# Reading a minibinder's interface with a DUF504 protein

A leucine sits at the very tip of the target's C-terminal tail, offering both a backbone to pair with and a greasy side chain to lean on. The target is a DUF504 domain-containing protein from the TACK group of archaea, and its partner is a 94-residue minibinder. Every structure and every change in binding described here comes from computation, and none is measured.

Target: MRKRKTQEVISKALYADDPHLYTVLYRDYDQLVEESLLTFLEKEIPAHRIVAIYRDGVIVYRKGERL

Starting binder: MSFAERVFLIIESRKDLRITEALYDKDNQEYTFNVAMTPKNPKIKKINLIFEVLENSAEIYAYYIYKSGSKKEESYSADDDDKKIEEILDLINQ

Backbone model:
Amino acid sequence: MRKRKTQEVISKALYADDPHLYTVLYRDYDQLVEESLLTFLEKEIPAHRIVAIYRDGVIVYRKGERL
Amino acid sequence: MSFAERVFLIIESRKDLRITEALYDKDNQEYTFNVAMTPKNPKIKKINLIFEVLENSAEIYAYYIYKSGSKKEESYSADDDDKKIEEILDLINQ
Repeated sequence: MRKRKTQEVISKALYADDPHLYTVLYRDYDQLVEESLLTFLEKEIPAHRIVAIYRDGVIVYRKGERL
Repeated sequence: MSFAERVFLIIESRKDLRITEALYDKDNQEYTFNVAMTPKNPKIKKINLIFEVLENSAEIYAYYIYKSGSKKEESYSADDDDKKIEEILDLINQ
């Protein structure tokens, strides 16, 4: 069974780093929305909606590279 | 021809679909296709699809925005089966 990379990044943010430094870019139907990691987690949004995660403005997860 | 390539060709073959972005994640060996679907149902304003395609399986997420403003999300799973992919797409756009 495949582990999602987002689970690894979020776990690191919560338990090994400062989660307040993290923001999440996610898909909300036809829009992209950026929010703090902590607000994202409160909304219980499915992880497959995540497009990118940033730590202090630097990308740490991207769903894929453009072909 | 890989499953992802066959899924991409199915998308390109359909008149109701337009691919808007294609991504590859080498760590997960996963293709992502973002796709706009032209709705047949006149009550629907917009349908957006996300395909997540692995070597032998795919997930399709369908996001519906109705002209009323209502929203719906559905997800579908398929094995490496072109016919199943086509059936899911027909079901989404009924």

That leucine is the target's L67. The binder's first strand runs beside the tail, pairing backbones with target E65 and L67. Glutamates on the next strands meet the target's basic R2, R4 and K63, and the far side of the sheet faces its R27, Y29, D30, H48 and R49. Each step mutates the running best, initially the starting binder, and only an improvement is carried forward.

## The first strand and the middle of the sheet

Step 1. On the first strand, binder A22 and Y24 hydrogen-bond to the tail's backbone and rest against target L67, while D25 grazes target K63 and G64. What does A22W/Y24R/D25M do?

Result: The variant is predicted to bind much more weakly and is dropped. No reliable complex emerges. A bulky tryptophan or the loss of the tyrosine ring may upset the pairing, but the mutations cannot be separated.

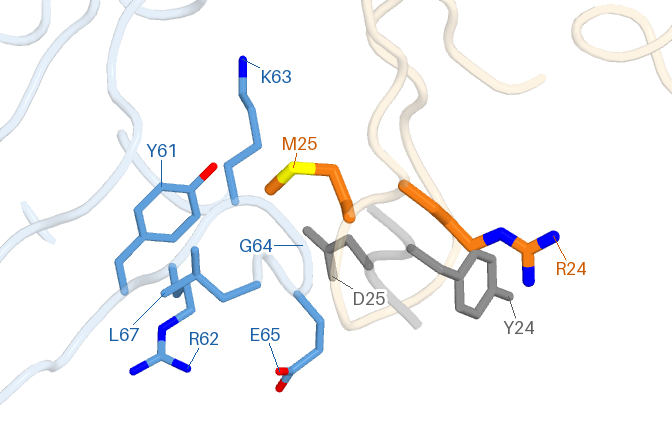
D25M and Y24R beside target K63, G64, E65 and L67, with old side chains gray, new ones orange and target residues blue. Dashes in these pictures mark polar contacts in a single prediction; the discussion ignores those that don't recur across predictions.

Step 2. Binder N34, on the second strand, only brushes target R27. What follows from giving it a negative charge with N34E?

Result: Predicted binding is about the same, so N34 stays. The glutamate does form a salt bridge with R27, but exposed charge pairs often repay little more than the cost of shedding water.

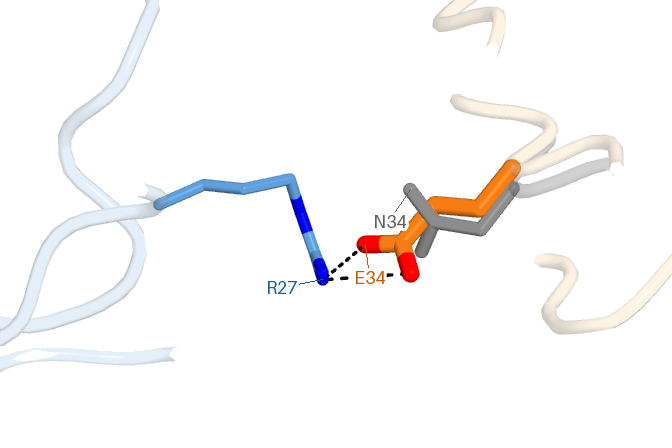
N34E beside target R27.

Step 3. Binder I50, on the third strand, presses against that same arginine. How does the smaller, more polar side chain of I50T fare?

Result: It is predicted to bind much more tightly, and I50T enters the running best. Threonine hardly reaches target R27, so added contact is not the explanation. Perhaps it relieves crowding or leaves the arginine's charge better hydrated.

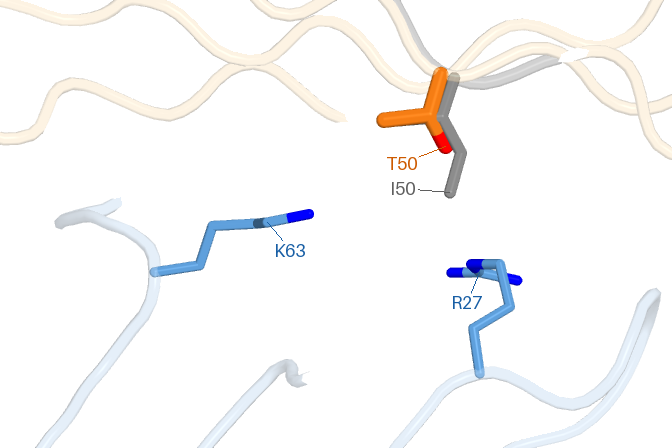
I50T with target R27 and K63.

## Along the target's tail

Step 4. Binder A22 pairs with target L67, L23 lies across target G64, E65 and R66, and K72 on the fifth strand skims target Y29. What should we expect of A22V/L23F/K72R?

Result: It scores far below the running best, with no dependable bound structure. The larger side chains beside the tail are plausible causes, though neither is tested alone.

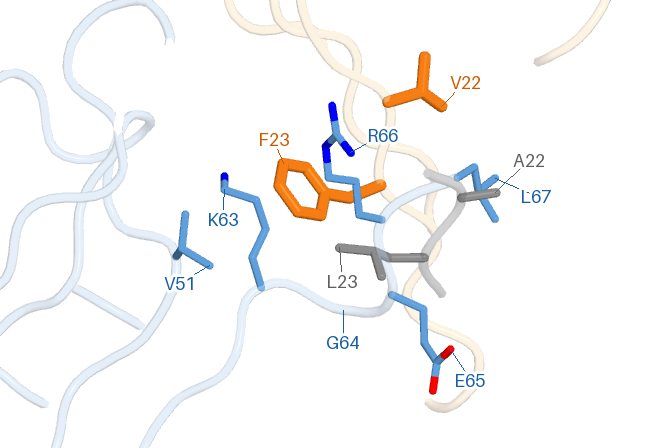
L23F and A22V near target V51 and the tail from K63 to L67.

Step 5. Binder L23 rests on the tail, D25 lightly touches it, and E30 on the second strand forms a salt bridge with target R2. What about L23F/D25N/E30H?

Result: These mutations are expected to hurt badly, and the binder cannot be placed with confidence. Phenylalanine recurs from the previous step, which makes it a suspect, but removing the acid facing R2 could also matter.

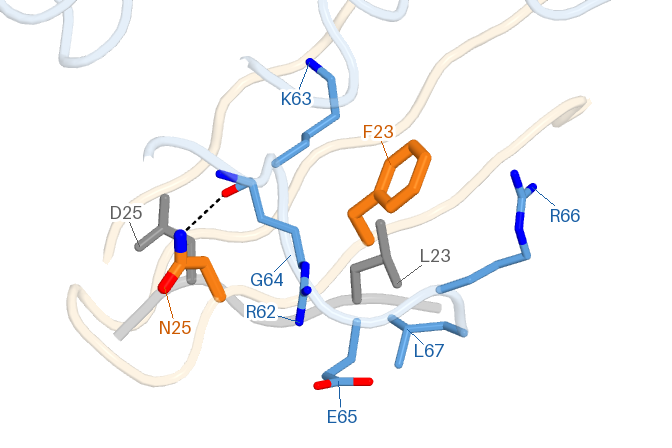
L23F and D25N along target R62 to L67.

Step 6. Binder D25 sits at the fringe of target R62, K63 and G64. Does D25S, on its own, make a difference?

Result: It scores level with the running best and is not kept. Serine still just grazes target K63 and G64, suggesting that the aspartate's charge contributes little.

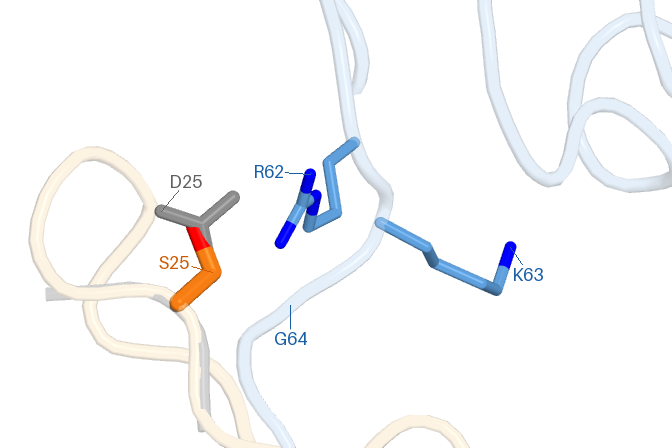
D25S beside target R62, K63 and G64.

Step 7. Binder A22 contacts target L67, loop residue I44 has no lasting target contact, and N48 on the third strand scarcely meets target Y29 and D30. Where does A22M/I44V/N48L lead?

Result: The trio is expected to help greatly, and all three join I50T in the running best. M22 keeps the backbone bond and packing with L67, L48 settles against target D30, and V44 stays clear of the target. Extra nonpolar surface at 22 and 48 may be responsible, but this step cannot divide the credit.

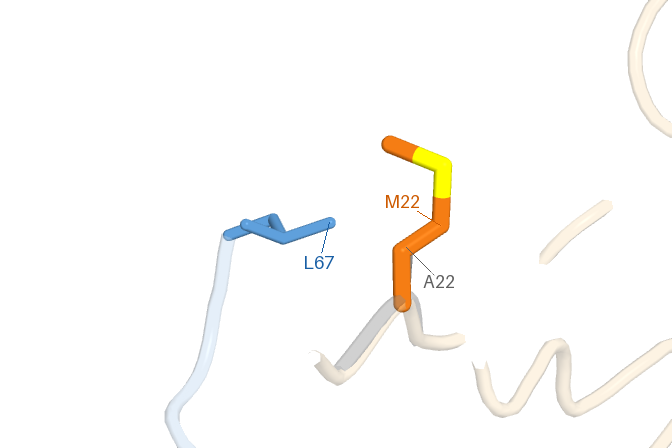
A22M beside target L67.

Step 8. Binder D25 now lies loosely near target K5, K63 and G64. What if D25G removes its side chain altogether?

Result: Little changes in predicted binding, and D25 remains. Glycine stays at the margin of the tail. A salt bridge from binder D27 to target K5 disappears, apparently at little cost.

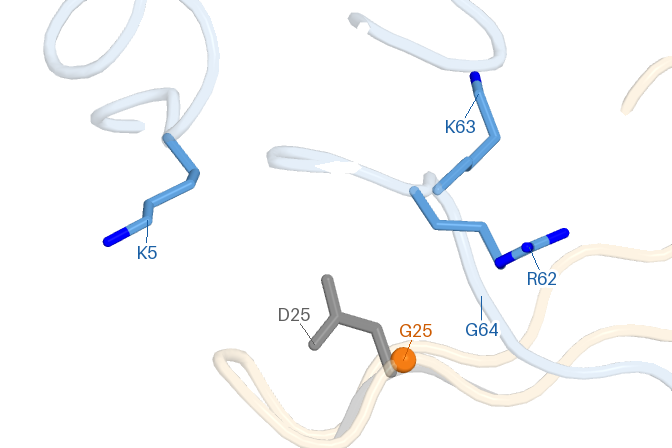
D25G with target K5, R62, K63 and G64.

## The two edges of the sheet

Step 9. On the fifth strand, binder E73 hydrogen-bonds to target H48 and pairs its charge with target R49. How does the large ring of E73W compare?

Result: This is a poorer predicted binder. Tryptophan lies against target P46 and H48, while binder Y63 gains a hydrogen bond to H48 and leaves target R27. The new contacts seem not to repay the loss of the glutamate's polar ones.

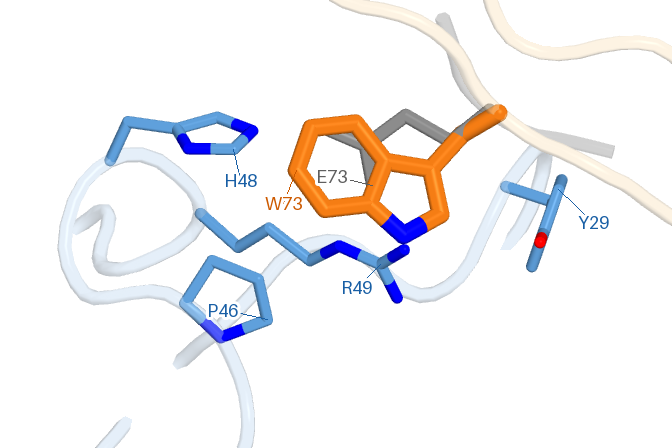
E73W among target Y29, P46, H48 and R49.

Step 10. Back on the first strand, binder L23 spans target G64, E65 and R66. What happens when L23I swaps it for its isomer?

Result: The design is predicted to bind far more weakly. Isoleucine keeps only G64, and although binder E21 reaches R66, binder T32 and Y63 lose their packing with target K63 and R27, respectively. Branching next to the backbone probably changes how the strand seats against the tail.

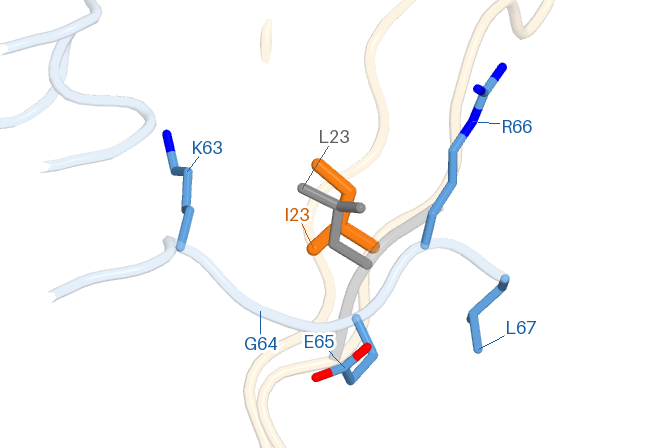
L23I against target K63 to L67.

Step 11. Binder N34 brushes target R27, Y61 on the fourth strand hydrogen-bonds to target R4 and leans on H48, and E73 holds target H48 and R49. What comes of N34F/Y61F/E73H?

Result: It scores below the running best. F34 meets R27, F61 stays on H48, and H73 and L48 touch target Y29, while binder Y63 leaves R27. The polar links from 61 and 73 are gone, which likely outweighs the added packing.

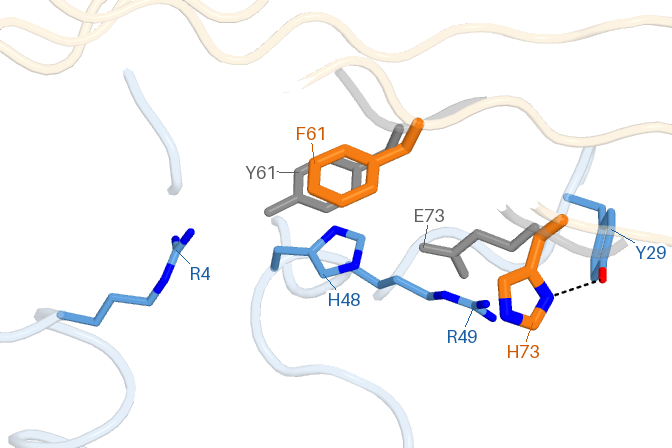
E73H and Y61F with target R4, Y29, H48 and R49.

Step 12. Binder L23 covers the tail, L48 touches target D30, and Y64 on the fourth strand skims target Y29. How does L23I/L48F/Y64E do?

Result: It is a much poorer predicted binder. I23 keeps the tail contacts this time, F48 shifts to target R27 and Y29, and E64 makes no lasting contact. Neighbours rearrange too, with binder E21 engaging R27 as Y63 lets go. L23I is costly alone and may suffice here, though its contacts do not show why.

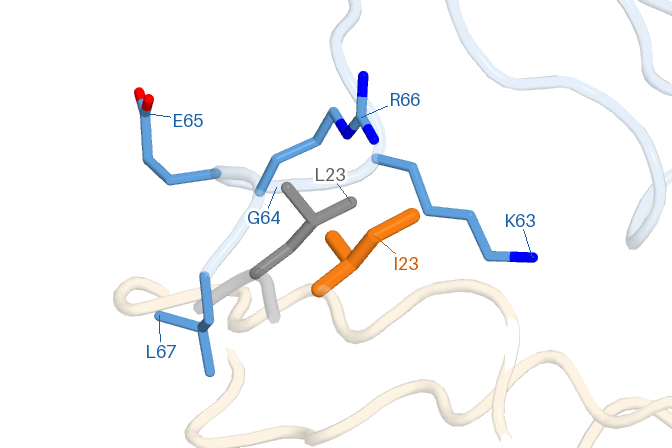
L23I alongside the target's tail, K63 to L67.

## The basic patch and the neighbouring tail

Step 13. Binder E52, on the third strand, forms salt bridges with target R2, R4 and K63. Binder Y61 also bonds to R4, and loop residue N28 grazes target K5. What is the effect of N28S/E52T/Y61K?

Result: The combination is expected to hurt severely, and it yields no trustworthy complex. Removing an acid and adding a lysine beside clustered positive charges plausibly turns attraction into repulsion.

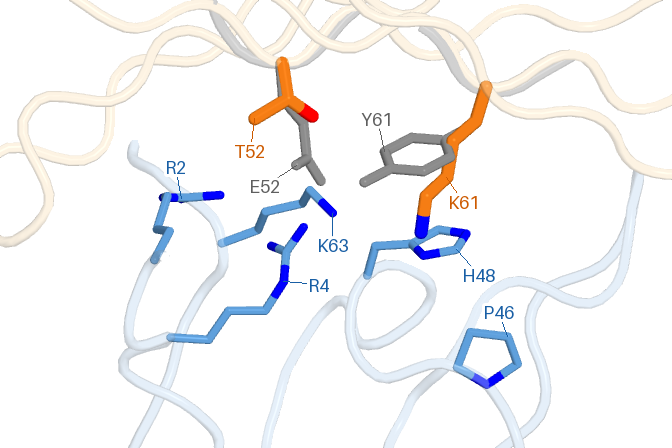
E52T and Y61K laid onto the earlier design's pose, near target R2, R4, H48 and K63.

Step 14. Binder L23 lies on the tail, D25 sits at its margin, and K46 on the third strand pairs with target D30. Where does L23F/D25M/K46S land?

Result: It scores far below the running best. As with every variant carrying L23F, no convincing bound arrangement appears. The ring may be too large, although it is never tested alone and the loss of the lysine may contribute.

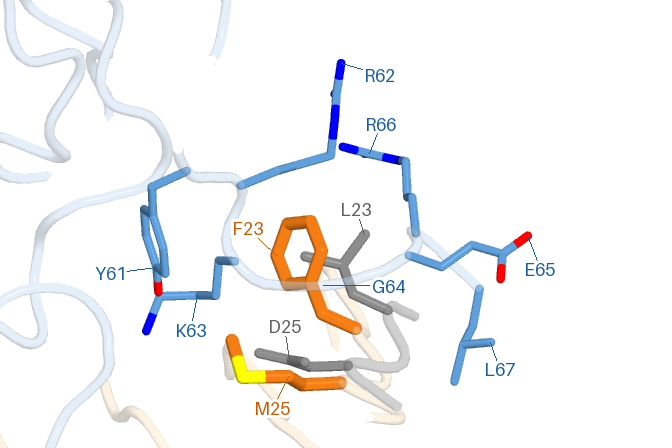
L23F and D25M beside the target stretch from Y61 to L67.

Step 15. Binder M22 pairs with and rests on target L67, Q29 on the second strand has no regular partner, and N34 brushes target R27. What does M22A/Q29E/N34E bring?

Result: The variant is predicted to bind more weakly. Alanine keeps the same kinds of contact with L67, and E34 again bridges to R27. Since N34E alone is neutral in step 2 and E29 makes no lasting contact, losing methionine's bulk is the likeliest cause, though the added charge is not excluded.

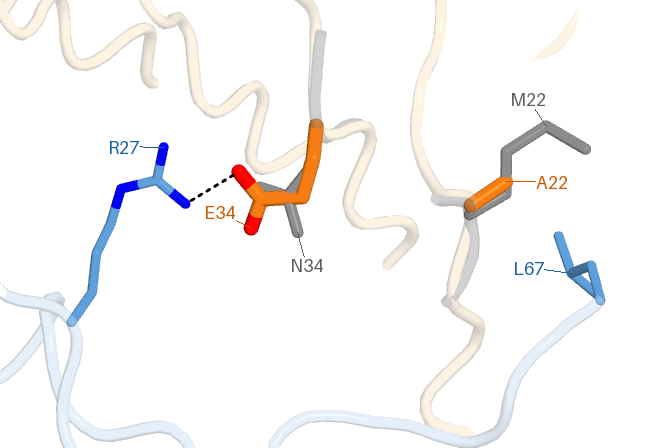
M22A and N34E with target L67 and R27.

Step 16. Binder E30 pairs with target R2, Y31 leans on target L67, and Y64 skims target Y29. How does the interface respond to E30K/Y31F/Y64N?

Result: A far poorer predicted binder emerges. F31 still touches L67, but K30 and N64 find no stable partner. Binder Y63 and I65 slip off target R27 and D30, while L48 gains target Y29. Reversing the charge opposite R2 is the most natural explanation.

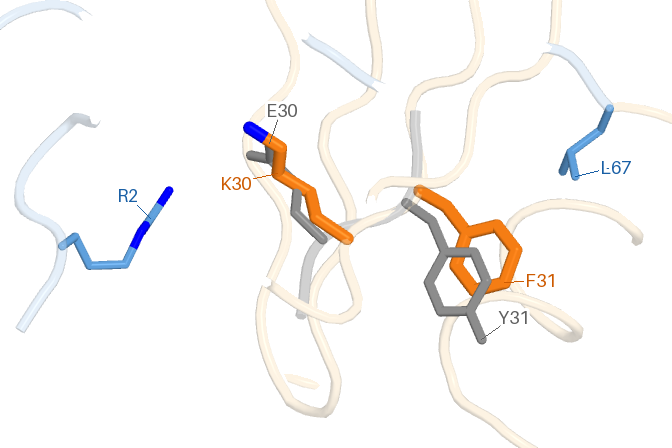
Y31F and E30K with target L67 and R2.

## Around the target's Y29 loop

Step 17. Binder L48 touches target D30, I65 on the fourth strand covers target Y29 and D30, and E73 holds target H48 and R49. What do we get from L48F/I65L/E73Q?

Result: It is predicted to bind much more weakly. F48 moves to target R27 and Y29, L65 keeps only Y29, Q73 hardly reaches R49, and binder Y63 trades R27 for H48. Uncovering D30 and neutralizing position 73 may both contribute.

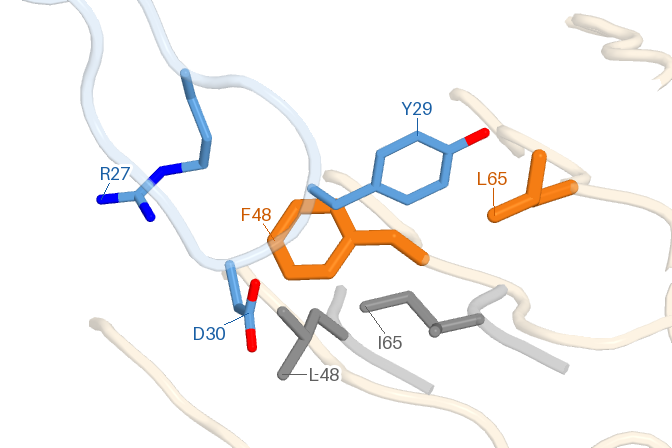
L48F and I65L beside target R27, Y29 and D30.

Step 18. Binder K71, on the fifth strand, lies against target Y29. What happens when K71Y puts a ring there?

Result: The mutation is expected to hurt, and K71 stays. Tyrosine also rests on Y29, so the contacts leave the difference unexplained.

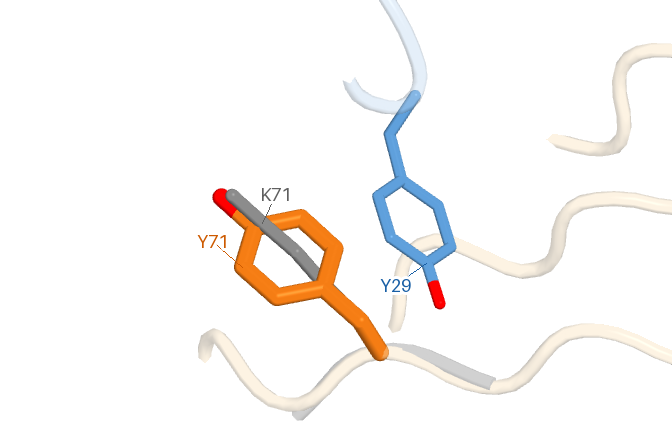
K71Y beside target Y29.

## The interface as a whole

The best design overall comes from step 7. It carries A22M/I44V/N48L/I50T and is predicted to bind much more tightly than the start, with a confidently modelled interface.

Final binder: MSFAERVFLIIESRKDLRITEMLYDKDNQEYTFNVAMTPKNPKVKKILLTFEVLENSAEIYAYYIYKSGSKKEESYSADDDDKKIEEILDLINQ

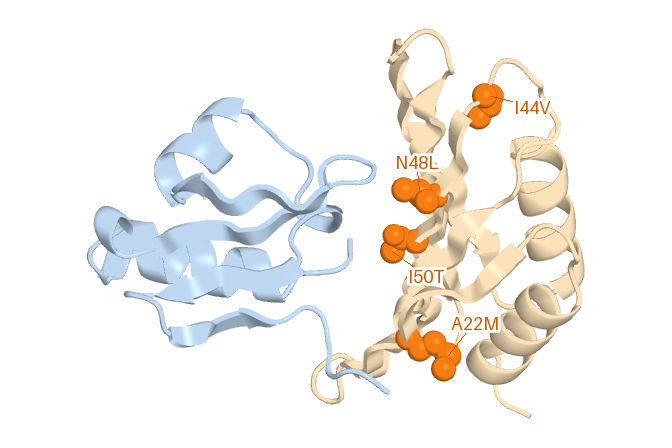
The final complex, with the target pale blue, the binder pale orange and side chains that differ from the start as orange spheres.

What, then, does this target want? Along its tail, the predictions favor backbone pairing through binder positions 22 and 24, leucine at 23, and nonpolar surface from M22, Y24 and Y31 around target L67. In the middle of the sheet they favor small, polar threonine over isoleucine at 50 and, on evidence from combined mutations, aliphatic L48 and I65 against target D30. They also favor keeping the binder's acids opposite the target's bases: E30 at R2, E52 at R2, R4 and K63, and E73 at H48 and R49, with binder Y61 offering its hydroxyl to R4. Of these, only E73 is tested alone.

The predictions argue against isoleucine at binder position 23, tryptophan at 73 and tyrosine at 71. Less directly, they disfavor phenylalanine at 23 or 48 and lysines facing the basic patch. Trimming D25 or adding a salt bridge from position 34 is expected to gain nothing, a reminder that a new contact need not make a better predicted binder.